# Substitutions in a minibinder against Helicobacter GlcG

The target was the GlcG protein from Helicobacter.

Target sequence: MKKILMNICLCSFMFGALPQIPVLTGELAAKIAQESVRQCKNDGYAVSVTVVDNKGEILAVARSEESAPHTIQASFKKAYTATSMKNSTANIAQNIAEGKASEGLIKLNDNFVFLGGGLPIKFDDIVVGGVGVGGAPGGHLDEKCAQVGIDSIQMFLGE

Starting binder: PSLRELAEEAVDAFEEAIRTGDVREAKRAYRRLAAEALRLGADEEFKAAWEFYKRLVKGKALEKDARKILDYFRN

Modelled complex:
Amino acid sequence: MKKILMNICLCSFMFGALPQIPVLTGELAAKIAQESVRQCKNDGYAVSVTVVDNKGEILAVARSEESAPHTIQASFKKAYTATSMKNSTANIAQNIAEGKASEGLIKLNDNFVFLGGGLPIKFDDIVVGGVGVGGAPGGHLDEKCAQVGIDSIQMFLGE
Amino acid sequence: PSLRELAEEAVDAFEEAIRTGDVREAKRAYRRLAAEALRLGADEEFKAAWEFYKRLVKGKALEKDARKILDYFRN
């Protein structure tokens, strides 16, 4: 009886030790997207915003009606890239320009884009998704809007 | 439960956490309040709870300030 219970407890403990990862919810993703669009609109820019989960699957899209059609796909690619590479798309572009990463990385996935405006979304230093903004006249302006969107959800996380 | 009722539960848990030094129930109560505030778009009402909670988890919150949170959650 004791031997069997010890073995069962050890097996249960080992299976219960599997990593647990926080999940970005659709509701939080929708708020990030909406607040990013609002920030860019306040700044004078009509943008598209896409938020993806840690697998690059779309959780939310928001856009200004005046945003150009190409910004829809651009915002997705920026979010996908930031999630997949766990870095801002501006930093990735800079690393390529400095020779710290290969320009050939763009060939690995059709969803990649190395233009500023994509940010990883992190909970406790774990990348849980990404946000991408397209339509401001510079990547740093897109990125500012994305950062405001990310900041807007901090008070709801309970960390 | 209403947003106000969740806020009352959170404040009770915050006060208890200060008295005992155990924040586990305070964290759960905060998360319930946060989820409902997010659902209702009640960002402005919720900010005082968020500011207090940040101080609570750092061990810097004052018990006398906890019930002031309820001023932001009108019936």

All structures and effects on binding described here were computed, not measured in experiments.

Trial 1. The first substitution was D to M at position 43, in the binder's third helix. D43 formed a salt bridge with target K31 and lay against target M155 and F156. Predicted binding went down against the baseline, the best design so far. The variant could not be placed reliably, perhaps because methionine offers the lysine no negative charge.

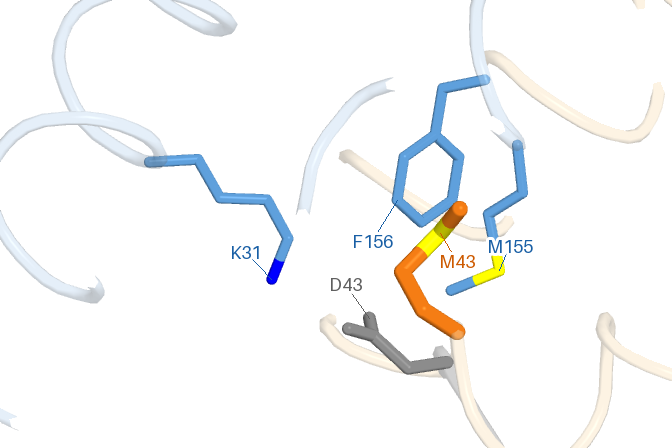
D to M at position 43, overlaid on the baseline pose near target K31, M155 and F156, with the old side chain gray, the new one orange and target residues blue. These views use one predicted model apiece and draw its polar contacts as dashes; the text follows the consensus of the predictions, so the two can differ.

Trial 2. L to F at position 38, in the second helix, replaced a leucine resting on target E27, L28 and F156. The predicted advantage went to the baseline by a wide margin. No dependable binding arrangement emerged, so the larger ring may have been hard to accommodate in this version of the binder.

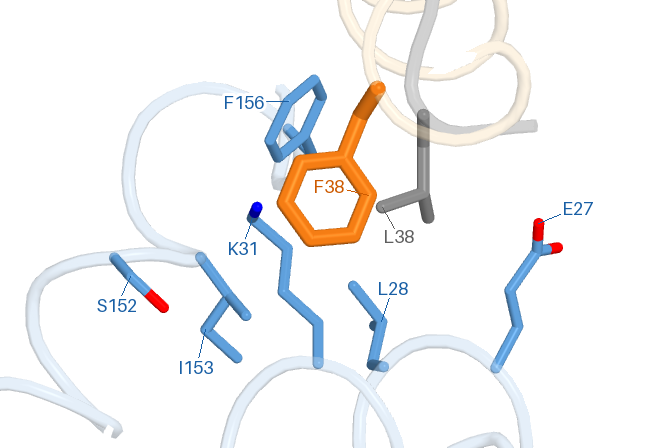
L to F at position 38, overlaid on the baseline pose near target E27, L28, K31 and F156.

Trial 3. K to W at position 47, in the third helix, changed a lysine that leaned on target M155. This variant was predicted to bind much worse. Its position on the target was uncertain, possibly because a rigid indole cannot bend aside as lysine can.

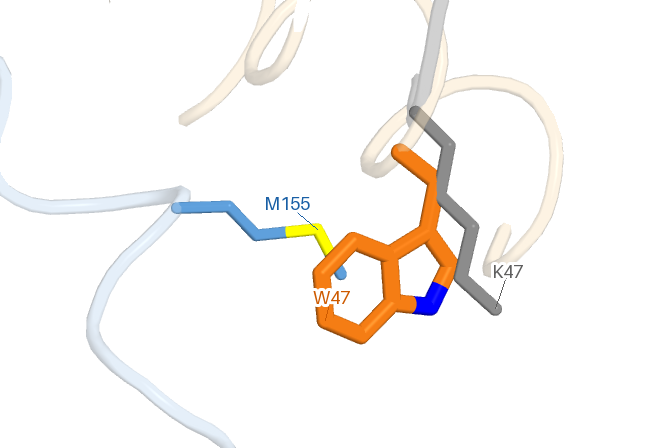
K to W at position 47, overlaid on the baseline pose beside target M155.

Trial 4. R to L at position 39, in the second helix, removed an arginine that only grazed target E27. With leucine in place, the modelled binder plausibly bound far worse. No reliable complex was found. Losing a positive charge near the glutamate may have mattered, but so slight a contact does not explain the drop.

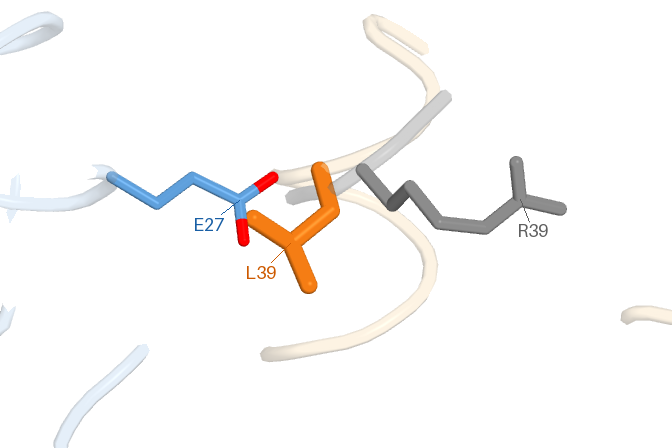
R to L at position 39, overlaid on the baseline pose beside target E27.

Trial 5. The second helix received Y to W at position 30, R to D at position 31 and R to H at position 39. Y30 hydrogen-bonded to the backbone of target M155 and rested on G158, R31 hydrogen-bonded to that glycine's backbone, and R39 brushed target E27. Predicted binding fell sharply from the baseline. The variant had no trustworthy placement. Lost backbone hydrogen bonds are a possible cause, though no single substitution can be blamed.

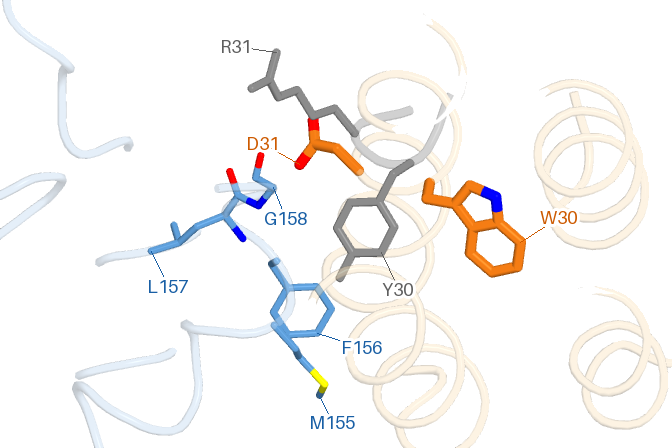
R to D at position 31 and Y to W at position 30, overlaid on the baseline pose near target M155, F156, L157 and G158.

Trial 6. R to Y at position 31, on its own, replaced the arginine bonded to the backbone of target G158. The prediction strongly favored the baseline. The binding geometry was left unresolved. Arginine's long, positive hydrogen-bond donor probably suits the target's acidic C-terminal end better than tyrosine or aspartate does.

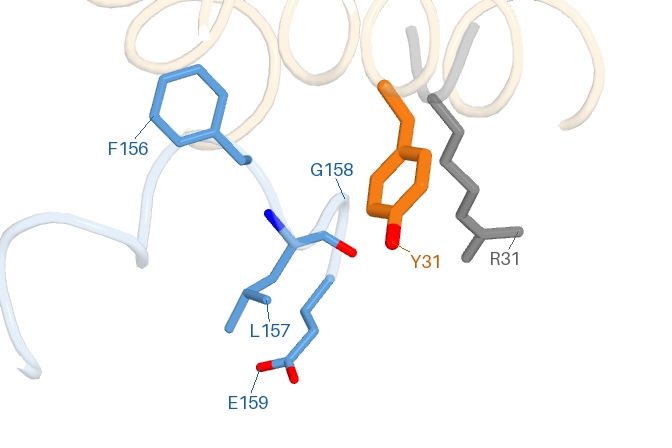
R to Y at position 31, overlaid on the baseline pose near target F156, L157, G158 and E159.

Trial 7. F to I at position 46, in the third helix, changed a ring lying against target M155 and F156. The variant was expected to bind worse. I46 kept M155 but lost F156, while binder A37 picked up F156 and binder W50 reached target Q154 and G158. Isoleucine branches close to the backbone, which may be the wrong shape to span this hydrophobic pair.

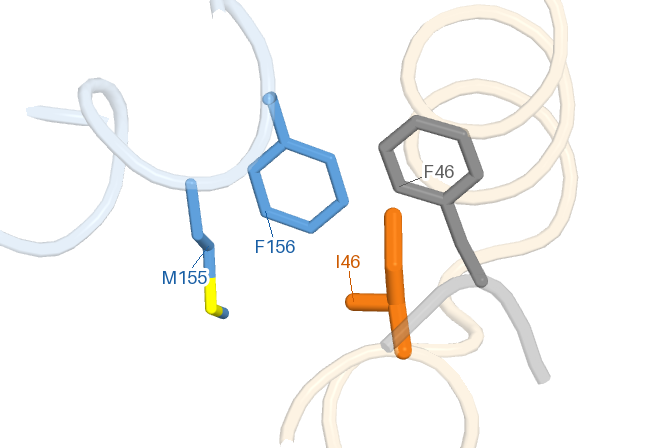
F to I at position 46, with target M155 and F156.

Trial 8. L to I at position 38 reshaped the side chain touching target E27, L28 and F156. With isoleucine there, predicted binding was much weaker. No convincing complex formed in the model. Since the two residues are equal in size, branching or isoleucine's lower preference for helices may be responsible.

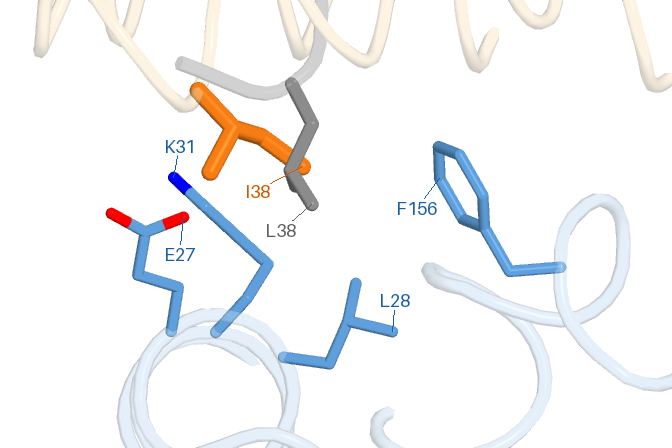
L to I at position 38, with target E27, L28, K31 and F156.

Trial 9. F to L at position 46 again replaced the ring on target M155 and F156. Predicted binding went up against the baseline. L46 kept both contacts. Binder Y30 now also lay against M155, and binder R31 reached target F123 and hydrogen-bonded to the backbone of L157. Leucine, smaller than phenylalanine and branched farther out than isoleucine, may have let the helices settle closer. L46 joined the baseline.

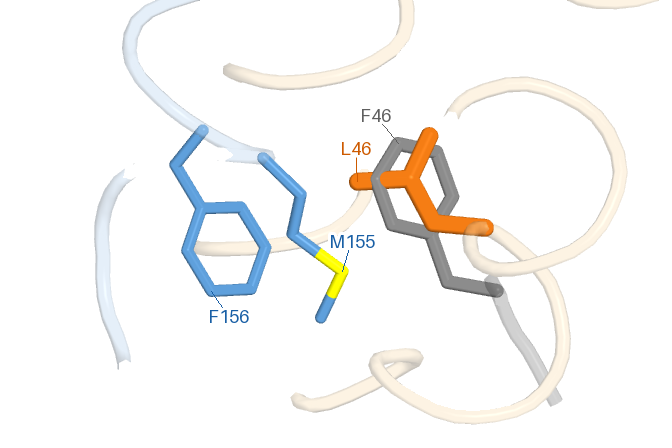
F to L at position 46, with target M155 and F156.

Trial 10. A to V at position 34, in the second helix, enlarged a residue sitting against target F156. The baseline held a large predicted advantage. The variant could not be positioned with confidence, suggesting too little room for valine's extra methyl groups.

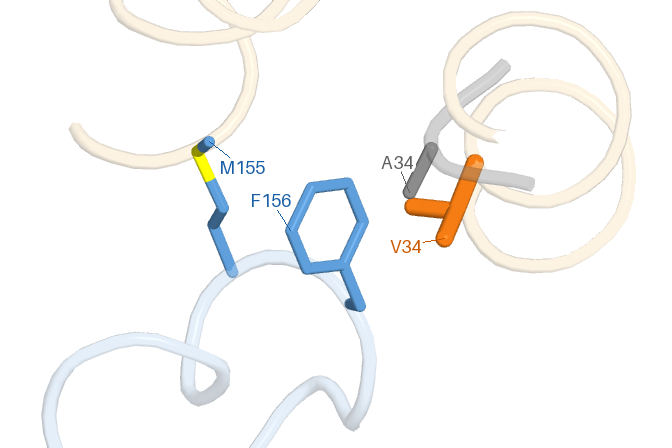
A to V at position 34, with target M155 and F156.

Trial 11. D to E at position 43 lengthened the acid that paired with target K31 and touched M155 and F156. This variant was predicted to bind better. E43 kept the hydrophobic contacts but showed no salt bridge in this model, so the contacts do not explain the gain. The longer chain may lie more comfortably over M155 and F156 while retaining its charge. E43 was carried forward.

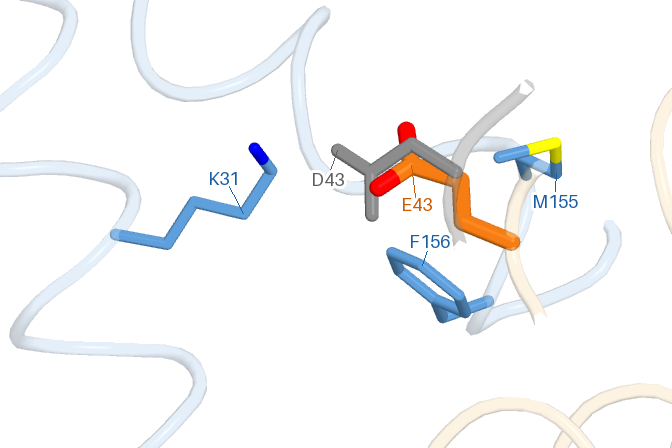
D to E at position 43, with target K31, M155 and F156.

Trial 12. L to F at position 38 was tried again, now alongside L46 and E43, with the leucine still on target E27, L28 and F156. With phenylalanine in place, the modelled binder plausibly bound better. F38 touched the same residues, perhaps covering them more fully. The reversal from trial 2 suggests that the intervening substitutions, possibly the smaller residue at 46, made room for the ring. F38 was kept.

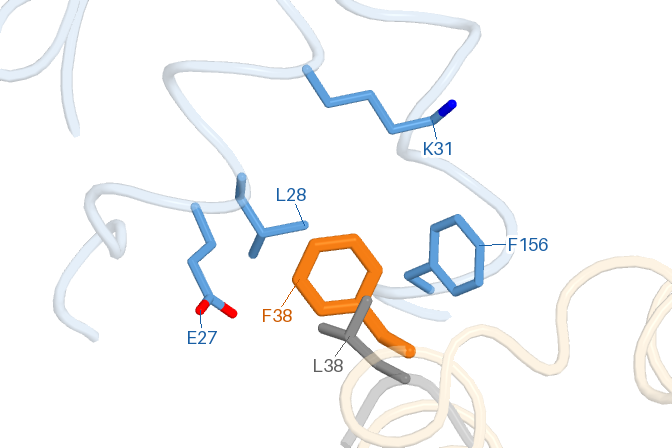
L to F at position 38, with target E27, L28, K31 and F156.

Trial 13. This trial combined V to I at position 23, A to G at position 34 and V to R at position 57. A34 rested on target F156, while V23, in a loop, and V57, in the third helix, made no lasting target contact. Predicted binding rose above the baseline. I23 stayed out of the interface, G34 only skimmed target M155 and F156, and R57 hydrogen-bonded to the backbone of target E159. Binder Y30 picked up packing against M155 again. The new bond or the extra room at 34 could have helped, but neither was tested alone. All three substitutions entered the baseline.

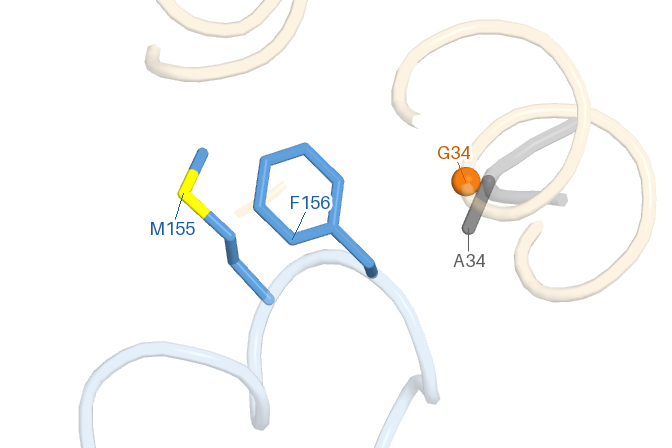
A to G at position 34, with target M155 and F156.

Trial 14. The substitutions were A to M at position 37, F to Y at position 38 and W to L at position 50. A37 grazed target F156, F38 covered E27, L28 and F156, and W50, in the third helix, lay across target Q154, M155 and G158. The predicted advantage lay heavily with the baseline. No reliable placement was found. Crowding at 37, a hydroxyl in a hydrophobic spot at 38 or lost surface at 50 could each have contributed.

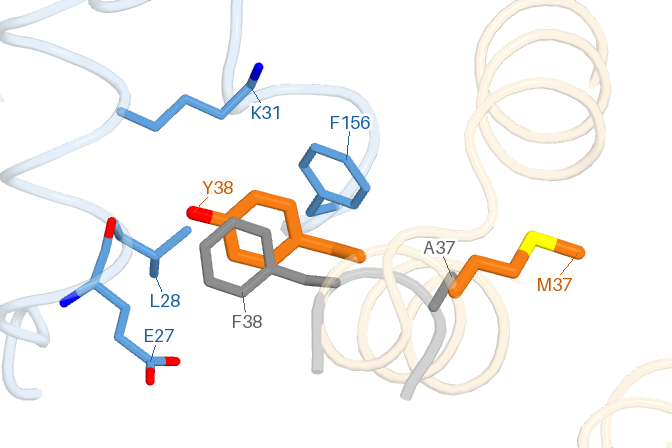
F to Y at position 38 and A to M at position 37, overlaid on the baseline pose near target E27, L28, K31 and F156.

Trial 15. E to R at position 43 reversed the charge of a residue that, in the current baseline, formed a salt bridge with target K31 and touched M155 and F156. The variant was expected to bind far worse. R43 kept the packing but lost the bridge, and probably repelled the lysine. New contacts from binder A37 to target F156 and from binder F38 to target K31 did not compensate.

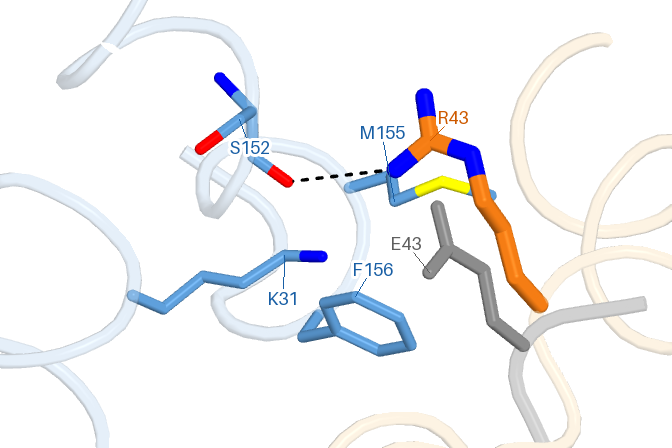
E to R at position 43, with target K31, M155 and F156.

Trial 16. E to L at position 43 put a hydrophobic residue in place of the same glutamate, between target K31, M155 and F156. With leucine there, predicted binding was much poorer. L43 still touched M155 and F156, but the salt bridge was gone. Together with the methionine and arginine results, this suggests that packing cannot replace the negative charge.

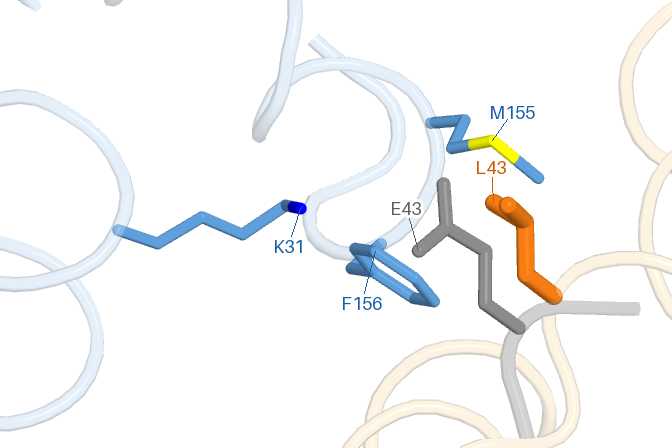
E to L at position 43, with target K31, M155 and F156.

Trial 17. F to W at position 38 came with E to K at position 43 and K to A at position 47. F38 lay on target E27, L28 and F156, E43 paired with target K31 and touched M155 and F156, and K47 just brushed M155. Predicted binding dropped steeply from the baseline. W38 kept its contacts and added K31, K43 kept its packing without the bridge, and A47 remained marginal. Charge reversal is a likely contributor, given trial 15, but tryptophan and alanine cannot be judged separately.

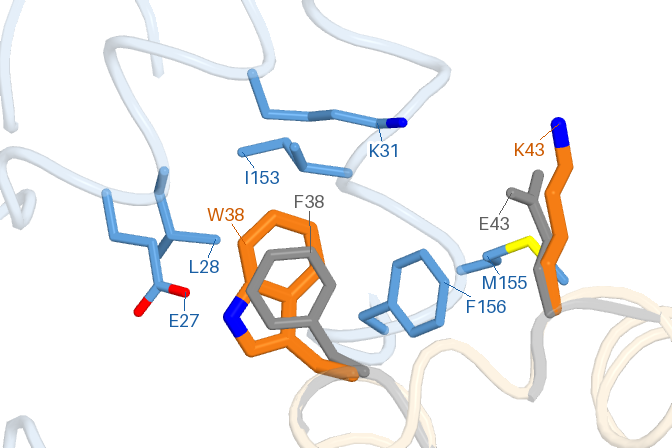
F to W at position 38 and E to K at position 43, with the baseline binder overlaid on the new pose near target E27, L28, K31, M155 and F156.

Trial 18. F to N at position 38 swapped the ring on target E27, L28 and F156 for a small amide. The prediction favored the baseline by a large margin. The variant's placement was uncertain, probably because a short polar side chain covers L28 and F156 poorly.

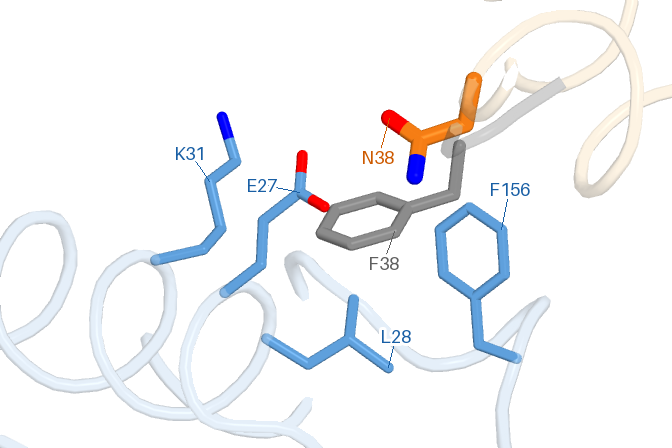
F to N at position 38, with target E27, L28, K31 and F156.

Trial 19. A to Q at position 29, in the second helix, changed a residue with no persistent target contact. This variant was predicted to bind worse. Q29 also stayed clear of the target, so the contacts offer no explanation.

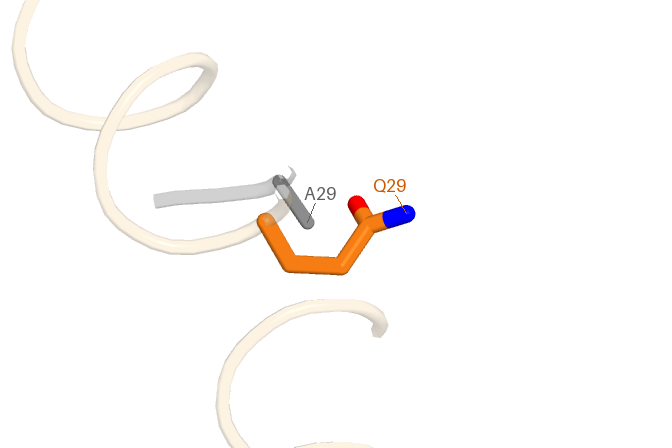
A to Q at position 29, with no target residue close enough to be drawn.

The best design came from trial 13 and carried I23, G34, F38, E43, L46 and R57. It was predicted to bind far better than the start, with a confidently modelled interface.

Final binder: PSLRELAEEAVDAFEEAIRTGDIREAKRAYRRLGAEAFRLGAEEELKAAWEFYKRLRKGKALEKDARKILDYFRN

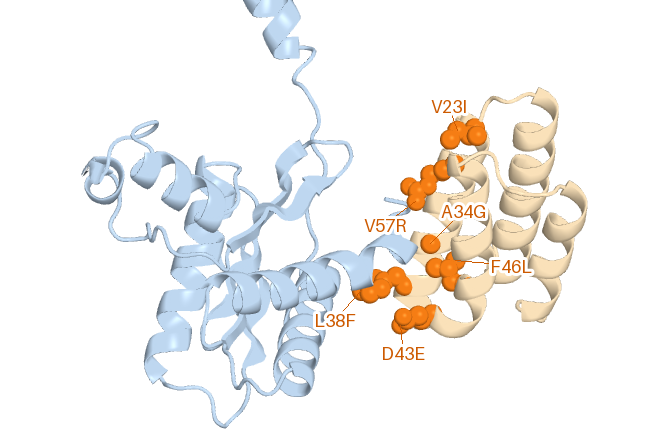
The whole final complex, with the target pale blue, the binder pale orange and side chains that differ from the start as orange spheres.

The predictions favored a snug hydrophobic fit around target M155 and F156. Binder position 46 did best with leucine, and position 38 with phenylalanine reaching target L28, though only once L46 and E43 were present. Position 34 suited alanine or glycine, and position 43 favored an acid, preferably glutamate, facing target K31.

Around the target's C-terminal end, the favored design used aromatic and positive side chains. Binder Y30, W50 and Y53 lay against target G158, with Y30 also hydrogen-bonded to the M155 backbone. Binder R31 touched target F123, bonded to the L157 and G158 backbones and formed salt bridges with D124 and E159. Binder K27 also paired with D124, and binder R57 bonded to the E159 backbone. Of these binder residues, only R31 was tested alone.

The predictions argued against neutral or positive residues at binder position 43, early-branching side chains at 34, 38 and 46, and asparagine at 38. They also disfavored tryptophan at 47, glutamine at 29 and the tested replacements for R31 and R39.